# Fitting a nanobody to a DUF4279 domain-containing protein

The surface this nanobody covered was a stretch of β-strands and neighbouring loops on a DUF4279 domain-containing protein. Valines and tyrosines lay among acidic and basic side chains on the strands, and the loops added several arginines. All structures and binding effects here were computed, not measured, and may be mistaken.

Target sequence: MSAFRIYLRVVSQSLQPEEISKRLEAEPDKSTSIGSRRRPQSPPRSHATWIRHARPARGCARPEELEPLVVGWGRDLAGALGRLVGSGEAVVSLVIVQEIRDLDDPQQKDIFLGADLMSWMGEARASLDIDQYVYHECGGESEGDVP

Starting nanobody: QVQLQESGGGLVQAGGSLRLSCAASERGLFDPRMGWFRQGPGKEREFAAAIYEDDDDTYYADSVKGRFTISRDNDKNTVYLQMNSLKPDDTAVYYCAAKVIRFDRSKGQGTFDYYWGQGTQVTVSS

Predicted complex (target, then binder):
């Protein structure tokens, strides 16, 4: 089945996650700090990340269910995000990861973004970052699918 | 300017295993997703596997799920693809790919840069 995953990603070369949270008056689900290392021997991170998930469950999410979750975070958050982007302190993306198993099924491949989501993203000055992974059938029958 | 270098390809009999590696030349860059794609003879390039930095999620094409495993080596800034139970249909050039976020100072916003390796050949004989 097709699955959608959506999350907000804030990336900064200058702000630590704690300052991002303070500016947003919100807490992340996950964060990494500038200068942190995956292991002691790893190079230090040059960026902070600040992540909030809209809906964690895969396979159950529908596009129309994800829009209200994001809009429901409120316009105060959108405005604060927009100020961080406008000042050059952060890059804000709404990330959608989409798994497609049947390109002929509109429910798997079609994307609809409503006006309320687009307005929220405009205020946040967020980019939309969509990763689509198209899965092909196993077993060598691909020759029969030539368009 | 990031360079991706694949290694570990070669000739293997059906049922065998190979481990591909992809090393990135630049350390400390933000690459939220790295992945493997492949292009078989006369076919379009297709997705094989991806791994995300920020929540450690992995994604696999149905044709490789259960047989291939993607992983990161945090010490070497390297991504691996362990390929088991190889089939002749897995014969392809395997490409490593990365998405990197860059800040665009002229616009006050970030941009995405996409990088591909040059590929490594995997040939699975029957």

Numbering runs sequentially along each chain, without an antibody scheme. At the start, the binder's CDR2 and nearby framework lay over target V97, Y133 and Y135. CDR3 reached target V11, V91, D129 and D131, while CDR1 met the target loop carrying P43 and H47. Each variant was made from the best design so far, the baseline, and compared with it.

## 1. F103I

The CDR3 edit F103I left predicted affinity about the same. The phenylalanine had rested against target V11, Q13, H47 and V91, whereas the smaller isoleucine kept only V91. Framework N74 also lost its contacts with target R39 and S42. Apparently the ring's wider reach added little, and the starting design remained the baseline.

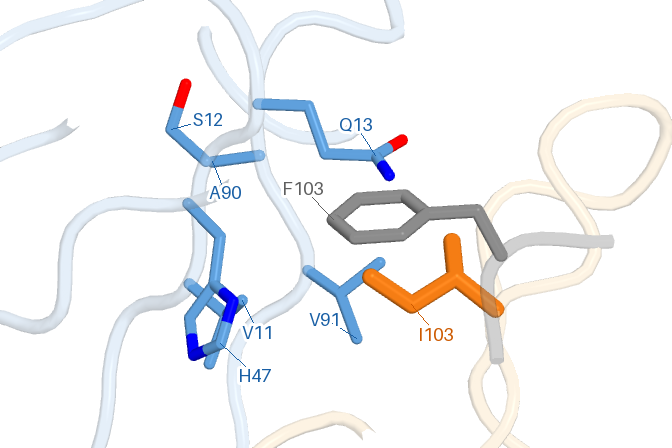
F103I near target V11, Q13, H47 and V91, with the old side chain gray, the new one orange and target residues blue. In every panel, a dashed line is a polar contact in that particular model; the text counts only contacts that most of the models share.

## 2. P32Q+Y52F+I101H

With an edit in each CDR, P32Q+Y52F+I101H was about level with the baseline by the score. Removing the hydroxyl from binder Y52 cost hydrogen bonds to target D131 and Y133, but the ring stayed against V97 and Y133. Binder positions 32 and 101 were marginal before and after. The ring may have mattered more than its hydroxyl, though Y52F was never tested alone. None of these edits was kept.

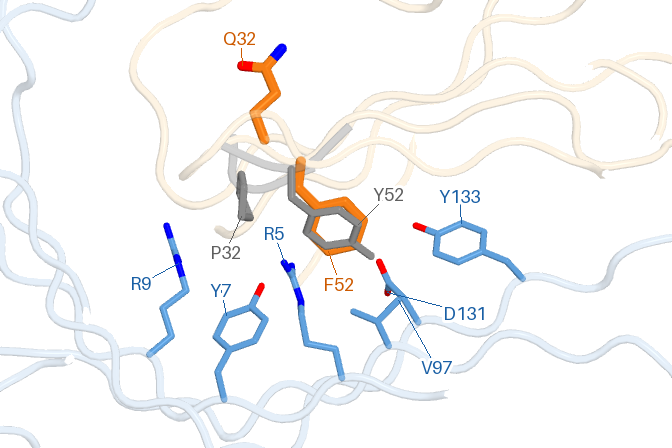
Y52F and P32Q with target R9, V97, D131 and Y133.

## 3. A50S+Y59S

Predicted affinity decreased sharply with A50S+Y59S, and both CDR2 edits were discarded. Binder A50 had sat against target Y133, and binder Y59 had covered target V97 and E99. The variant could not be placed reliably on the target, so its contacts were unknown. Small polar serines plausibly made a poor cover for this largely nonpolar patch, but either edit could have been responsible.

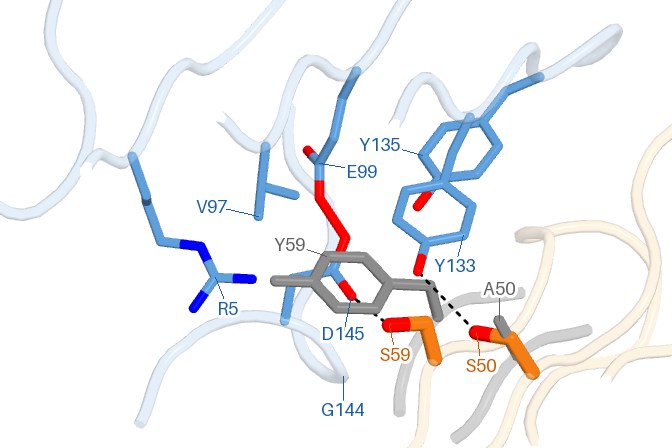
A50S and Y59S with target V97, E99, Y133 and Y135.

## 4. F30V+D55G

F30V+D55G made no clear difference by the score, so the baseline stood. In CDR1, valine leaned on target H47 as phenylalanine had. In CDR2, neither aspartate nor glycine at position 55 had a lasting partner. Binder R33 gained contact with target D131. The H47 contact, it seemed, did not require an aromatic ring.

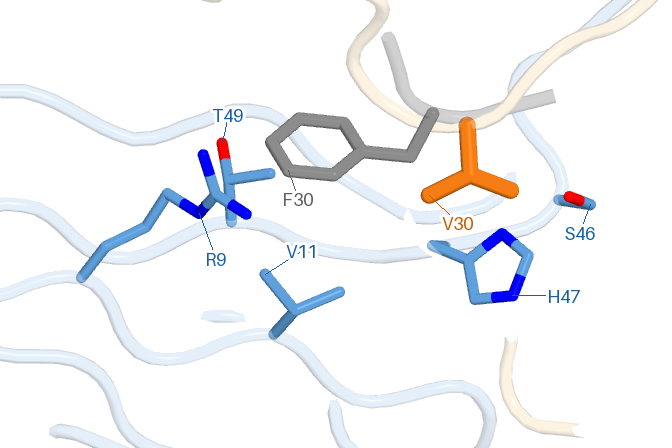
F30V beside target S46, H47 and T49.

## 5. D55N

After D55N, predicted affinity again held steady. The neutral amide brushed target Y7, K30, I51 and H53, where the aspartate had found no regular contact. Nearby, binder D54 gained a salt bridge to target R9, while binder N74 slipped off target R39. These rearrangements brought no evident net benefit, and the edit was dropped.

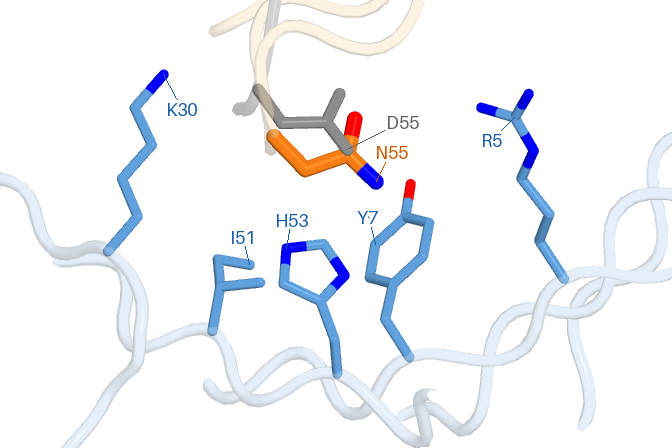
D55N among target Y7, K30, I51 and H53.

## 6. D56E+G110P

D56E+G110P was superior by the score and became the baseline. In CDR2, D56 had only grazed target K30; glutamate, one methylene longer, formed a salt bridge with it. In CDR3, G110 had skimmed target V91, whereas proline settled against target S127. Binder R33 gained contact with target V95, and binder N74 lost target R39. Longer reach, added contact or a stiffer loop could each have helped, and the edits were not tested separately.

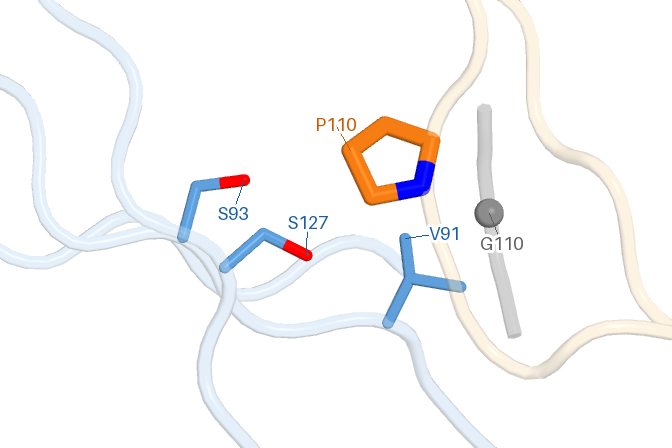
G110P near target V91, S93 and S127.

## 7. F30N

F30N roughly matched the new baseline in predicted affinity and was not adopted. This CDR1 asparagine kept the contact with target H47, added R45, and hydrogen-bonded to the backbone of S46 and H47. Meanwhile binder R33 lost contact with target V95, binder E53 no longer lay against target R9, and binder E56 lost its bridge to target K30. The local gains may have been cancelled by losses elsewhere.

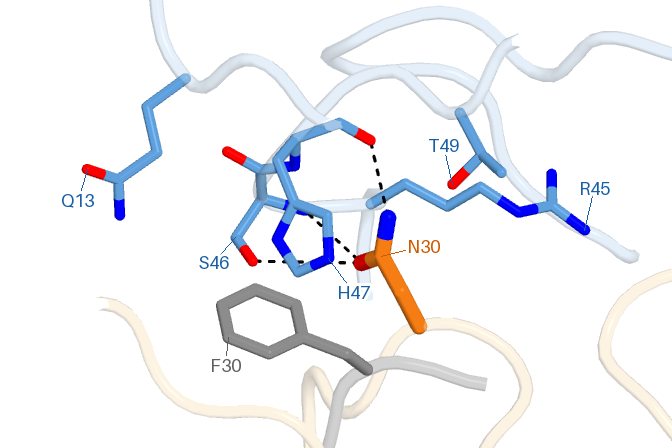
F30N beside target R45, S46 and H47.

## 8. K99Q+Q109V

The CDR3 pair K99Q+Q109V decreased predicted affinity and was set aside. Binder K99 had formed salt bridges with target D129 and D131, but neutral glutamine managed only a hydrogen bond to D129. Binder position 109 lost its faint touch on target V91 and S127, and the nanobody shifted. Losing the positive charge was the likelier cause, although this pair could not establish it.

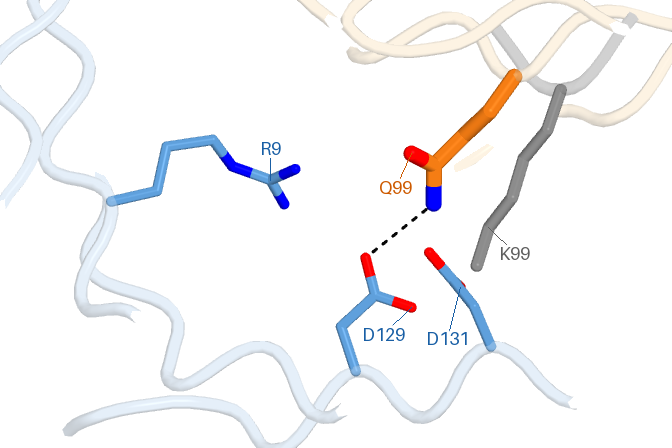
K99Q with target R9, D129 and D131.

## 9. E53I

By the score, E53I was inferior, and the baseline kept its glutamate. That CDR2 side chain had hydrogen-bonded to target Y7 and formed a salt bridge with target R9. Isoleucine could do neither and found no stable partner. The binder moved, and a new bridge from its D31 to target R9 evidently did not make up the difference.

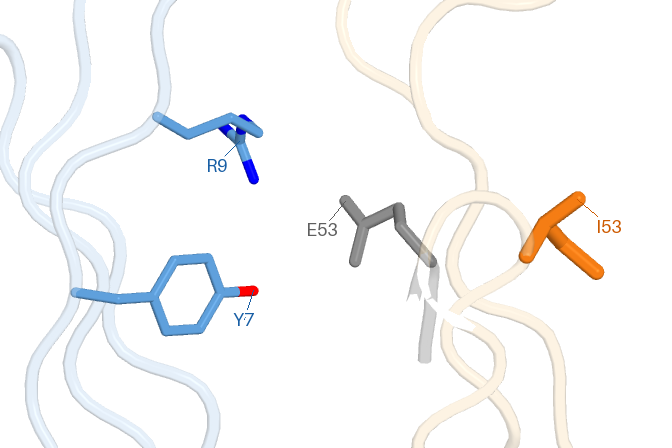
E53I beside target Y7 and R9.

## 10. D55W+K99N

D55W+K99N brought a large decrease in predicted affinity and went no further. In this baseline, binder D55 had formed a salt bridge with target R38; tryptophan instead lay against target Y7, I51 and H53. At binder position 99, asparagine lost hold of target D129 and D131 entirely. The pose changed, and binder Y52 and E53 lost contacts with target Y7. Both variants lacking K99 had thus suffered, which pointed to the lysine, though the tryptophan may have contributed.

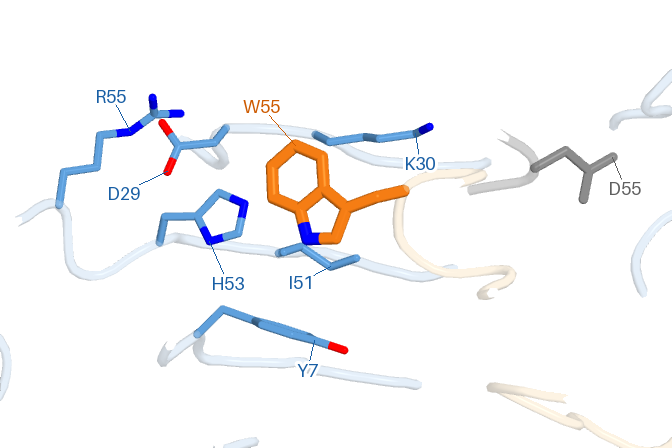
D55W near target Y7, K30, I51 and H53, with the old binder laid onto the new pose.

## 11. R33Y

The single CDR1 edit R33Y was far inferior by the score and was rejected. Arginine had bridged to target D129 and D131, hydrogen-bonded to Y7 and touched V95. Tyrosine merely rested against D131, and in the shifted complex binder Y52 came away from target V97 and D131. Pairing with the aspartates appeared to far outweigh any repulsion between binder R33 and nearby target R9.

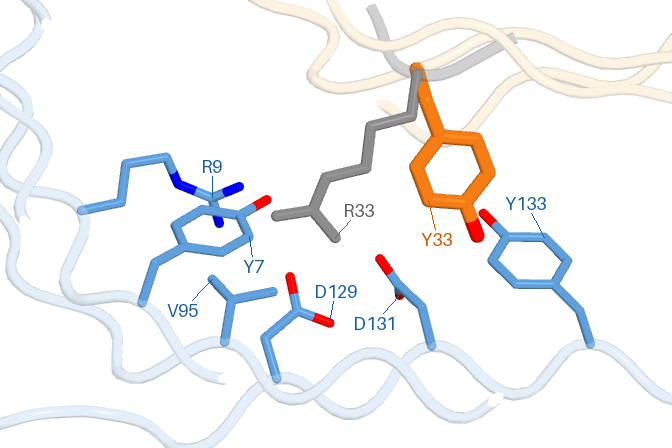
R33Y among target Y7, R9, V95, D129 and D131.

## 12. D54W

With D54W in CDR2, predicted affinity decreased, leaving the baseline in place. The aspartate's salt bridge to target K30 gave way to tryptophan contacts with target T32 and I51. The binder repositioned, its Y52 and E53 losing contacts around target Y7 and R9. Either the lost charge or the added bulk could have unsettled the loop.

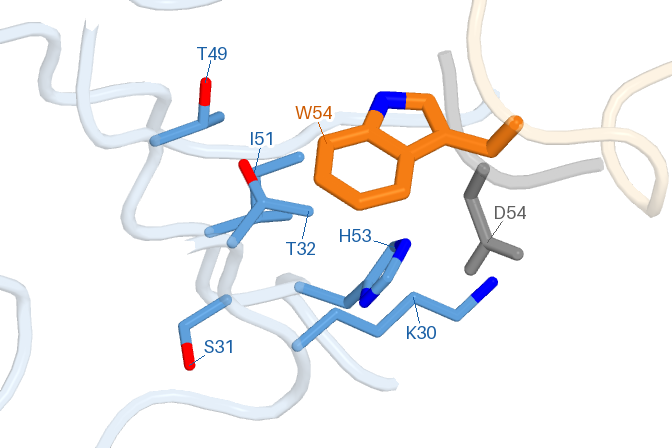
D54W near target K30, T32 and I51.

## 13. G108N

G108N increased predicted affinity and was carried forward. This CDR3 glycine had hardly reached target V85 and V91. Asparagine nestled against V85, a helix residue, and hydrogen-bonded to its backbone. Because the edit stood alone, the gain belonged to it, probably because the amide added an attachment without disturbing others.

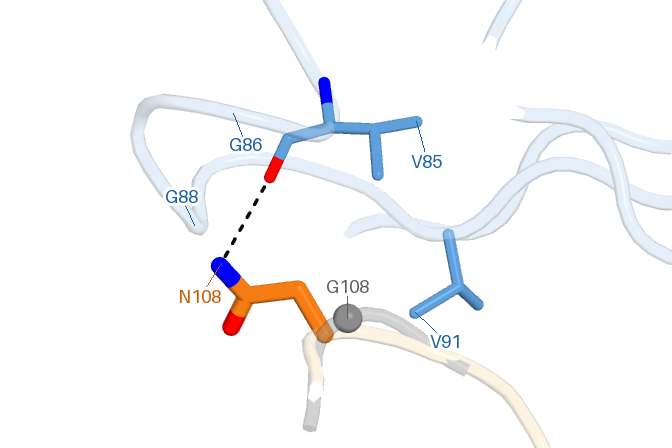
G108N beside target V85, G86, G88 and V91.

## 14. G28N+P32T+I101L

G28N+P32T+I101L proved superior by the score, and all three edits entered the baseline. In CDR3, I101 had leaned on target R9, whereas leucine met V11, a natural nonpolar partner. In CDR1, N28 only skirted target P44, R45 and S46, and position 32 still had no steady partner.

Their neighbours changed more. Binder D31 gained a salt bridge to target R9 and a hydrogen bond to H47, while binder F30 moved from target H47 to P43. Removing the proline may have let CDR1 resettle, but no single edit could be credited.

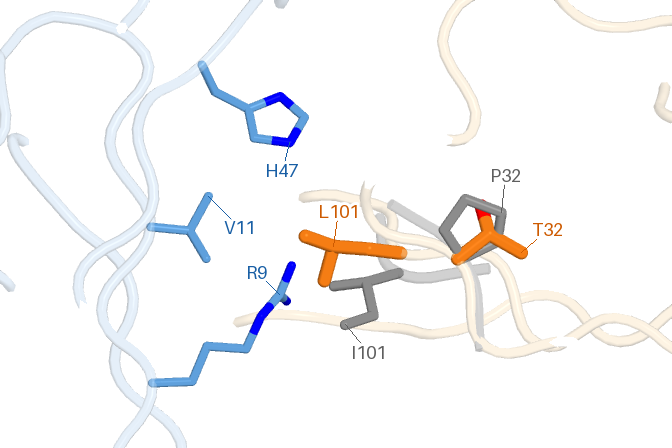
I101L and P32T with target R9, V11 and H47.

## 15. Y59W+F112I

Against that baseline, Y59W+F112I was inferior by the score and was not retained. The CDR2 tryptophan kept tyrosine's contacts with target R5, V97 and E99 and added Y133. In CDR3, isoleucine lost the phenylalanine's contact with target D129. CDR1 also rearranged, breaking the hydrogen bond from binder D31 to target H47. The cost could have come from the missing ring at position 112, the larger one at 59, or both.

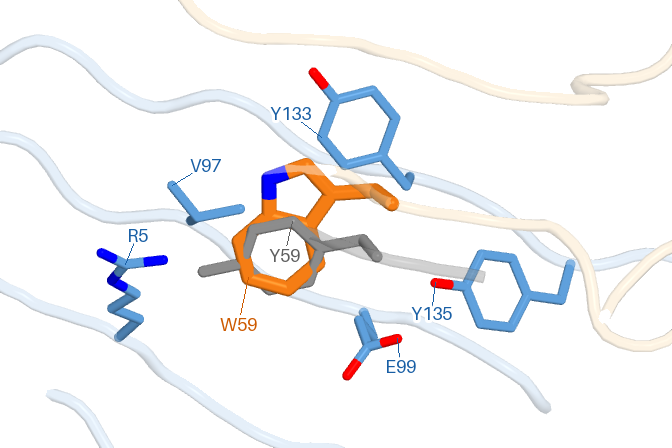
Y59W with target R5, V97, E99 and Y133.

## 16. F103I+F112Y

Predicted affinity was essentially unchanged by F103I+F112Y, and neither CDR3 edit was kept. As before, binder I103 held target V91 but gave up V11 and Q13. Binder Y112 preserved the ring contact with target D129 and added hydrogen bonds to R9 and D129. This fitted a preference for an aromatic residue at position 112, without showing any net benefit from the hydroxyl.

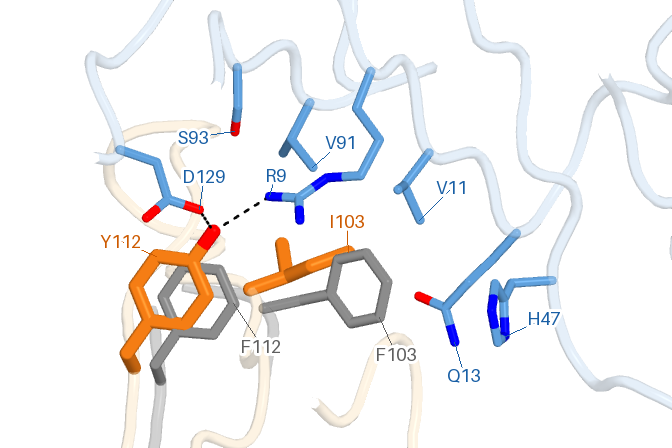
F103I and F112Y with target R9, V11, Q13, V91 and D129.

## 17. N28D

N28D decreased predicted affinity, so asparagine stayed. This CDR1 residue had lightly touched target P44, R45 and S46, while aspartate made a hydrogen bond to S46. The contacts did not explain the decrease.

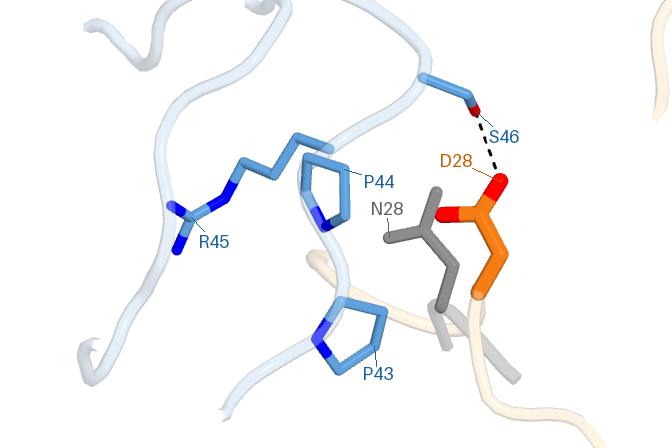
N28D beside target P43, P44, R45 and S46.

## The resulting design and what the target favored

The best design was variant 14, which carried G28N+P32T+D56E+I101L+G108N+G110P and was far superior to the start by the score.

Final nanobody: QVQLQESGGGLVQAGGSLRLSCAASERNLFDTRMGWFRQGPGKEREFAAAIYEDDEDTYYADSVKGRFTISRDNDKNTVYLQMNSLKPDDTAVYYCAAKVLRFDRSKNQPTFDYYWGQGTQVTVSS

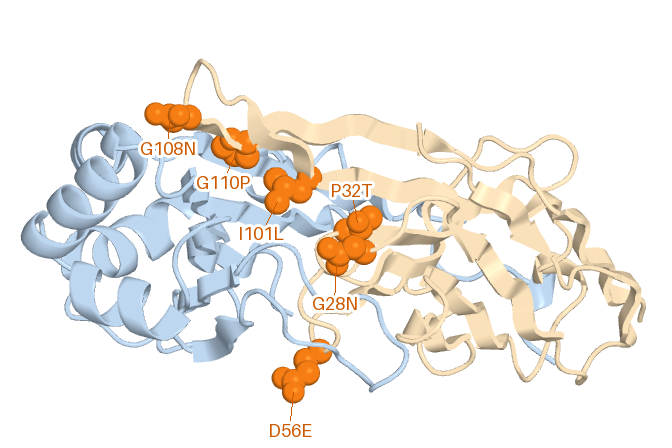
The whole final complex, with the target pale blue, the binder pale orange and side chains that differ from the start as orange spheres.

The predictions favored matching charges across the target's strands. Binder R33, and probably K99, needed a positive charge opposite target D129 and D131. Acidic residues suited binder positions 53 and 54, facing target R9 and K30, with binder D31, E56 and D57 adding salt bridges nearby.

They also favored keeping binder A50 and Y59 together, within a largely aromatic cover that included F47 and Y52 and lay over target V97, Y133 and Y135. In CDR3, asparagine at 108 had the clearest support. Leucine at 101, proline at 110 and a ring at 112 were supported only in combination with other edits. Binder positions 30 and 103 tolerated smaller side chains.

The changes to avoid, by these predictions, were serines at both binder positions 50 and 59, aspartate at 28, and trading the salt bridges at 33, 53, 54 or 99 for uncharged side chains, even ones that made contacts of their own.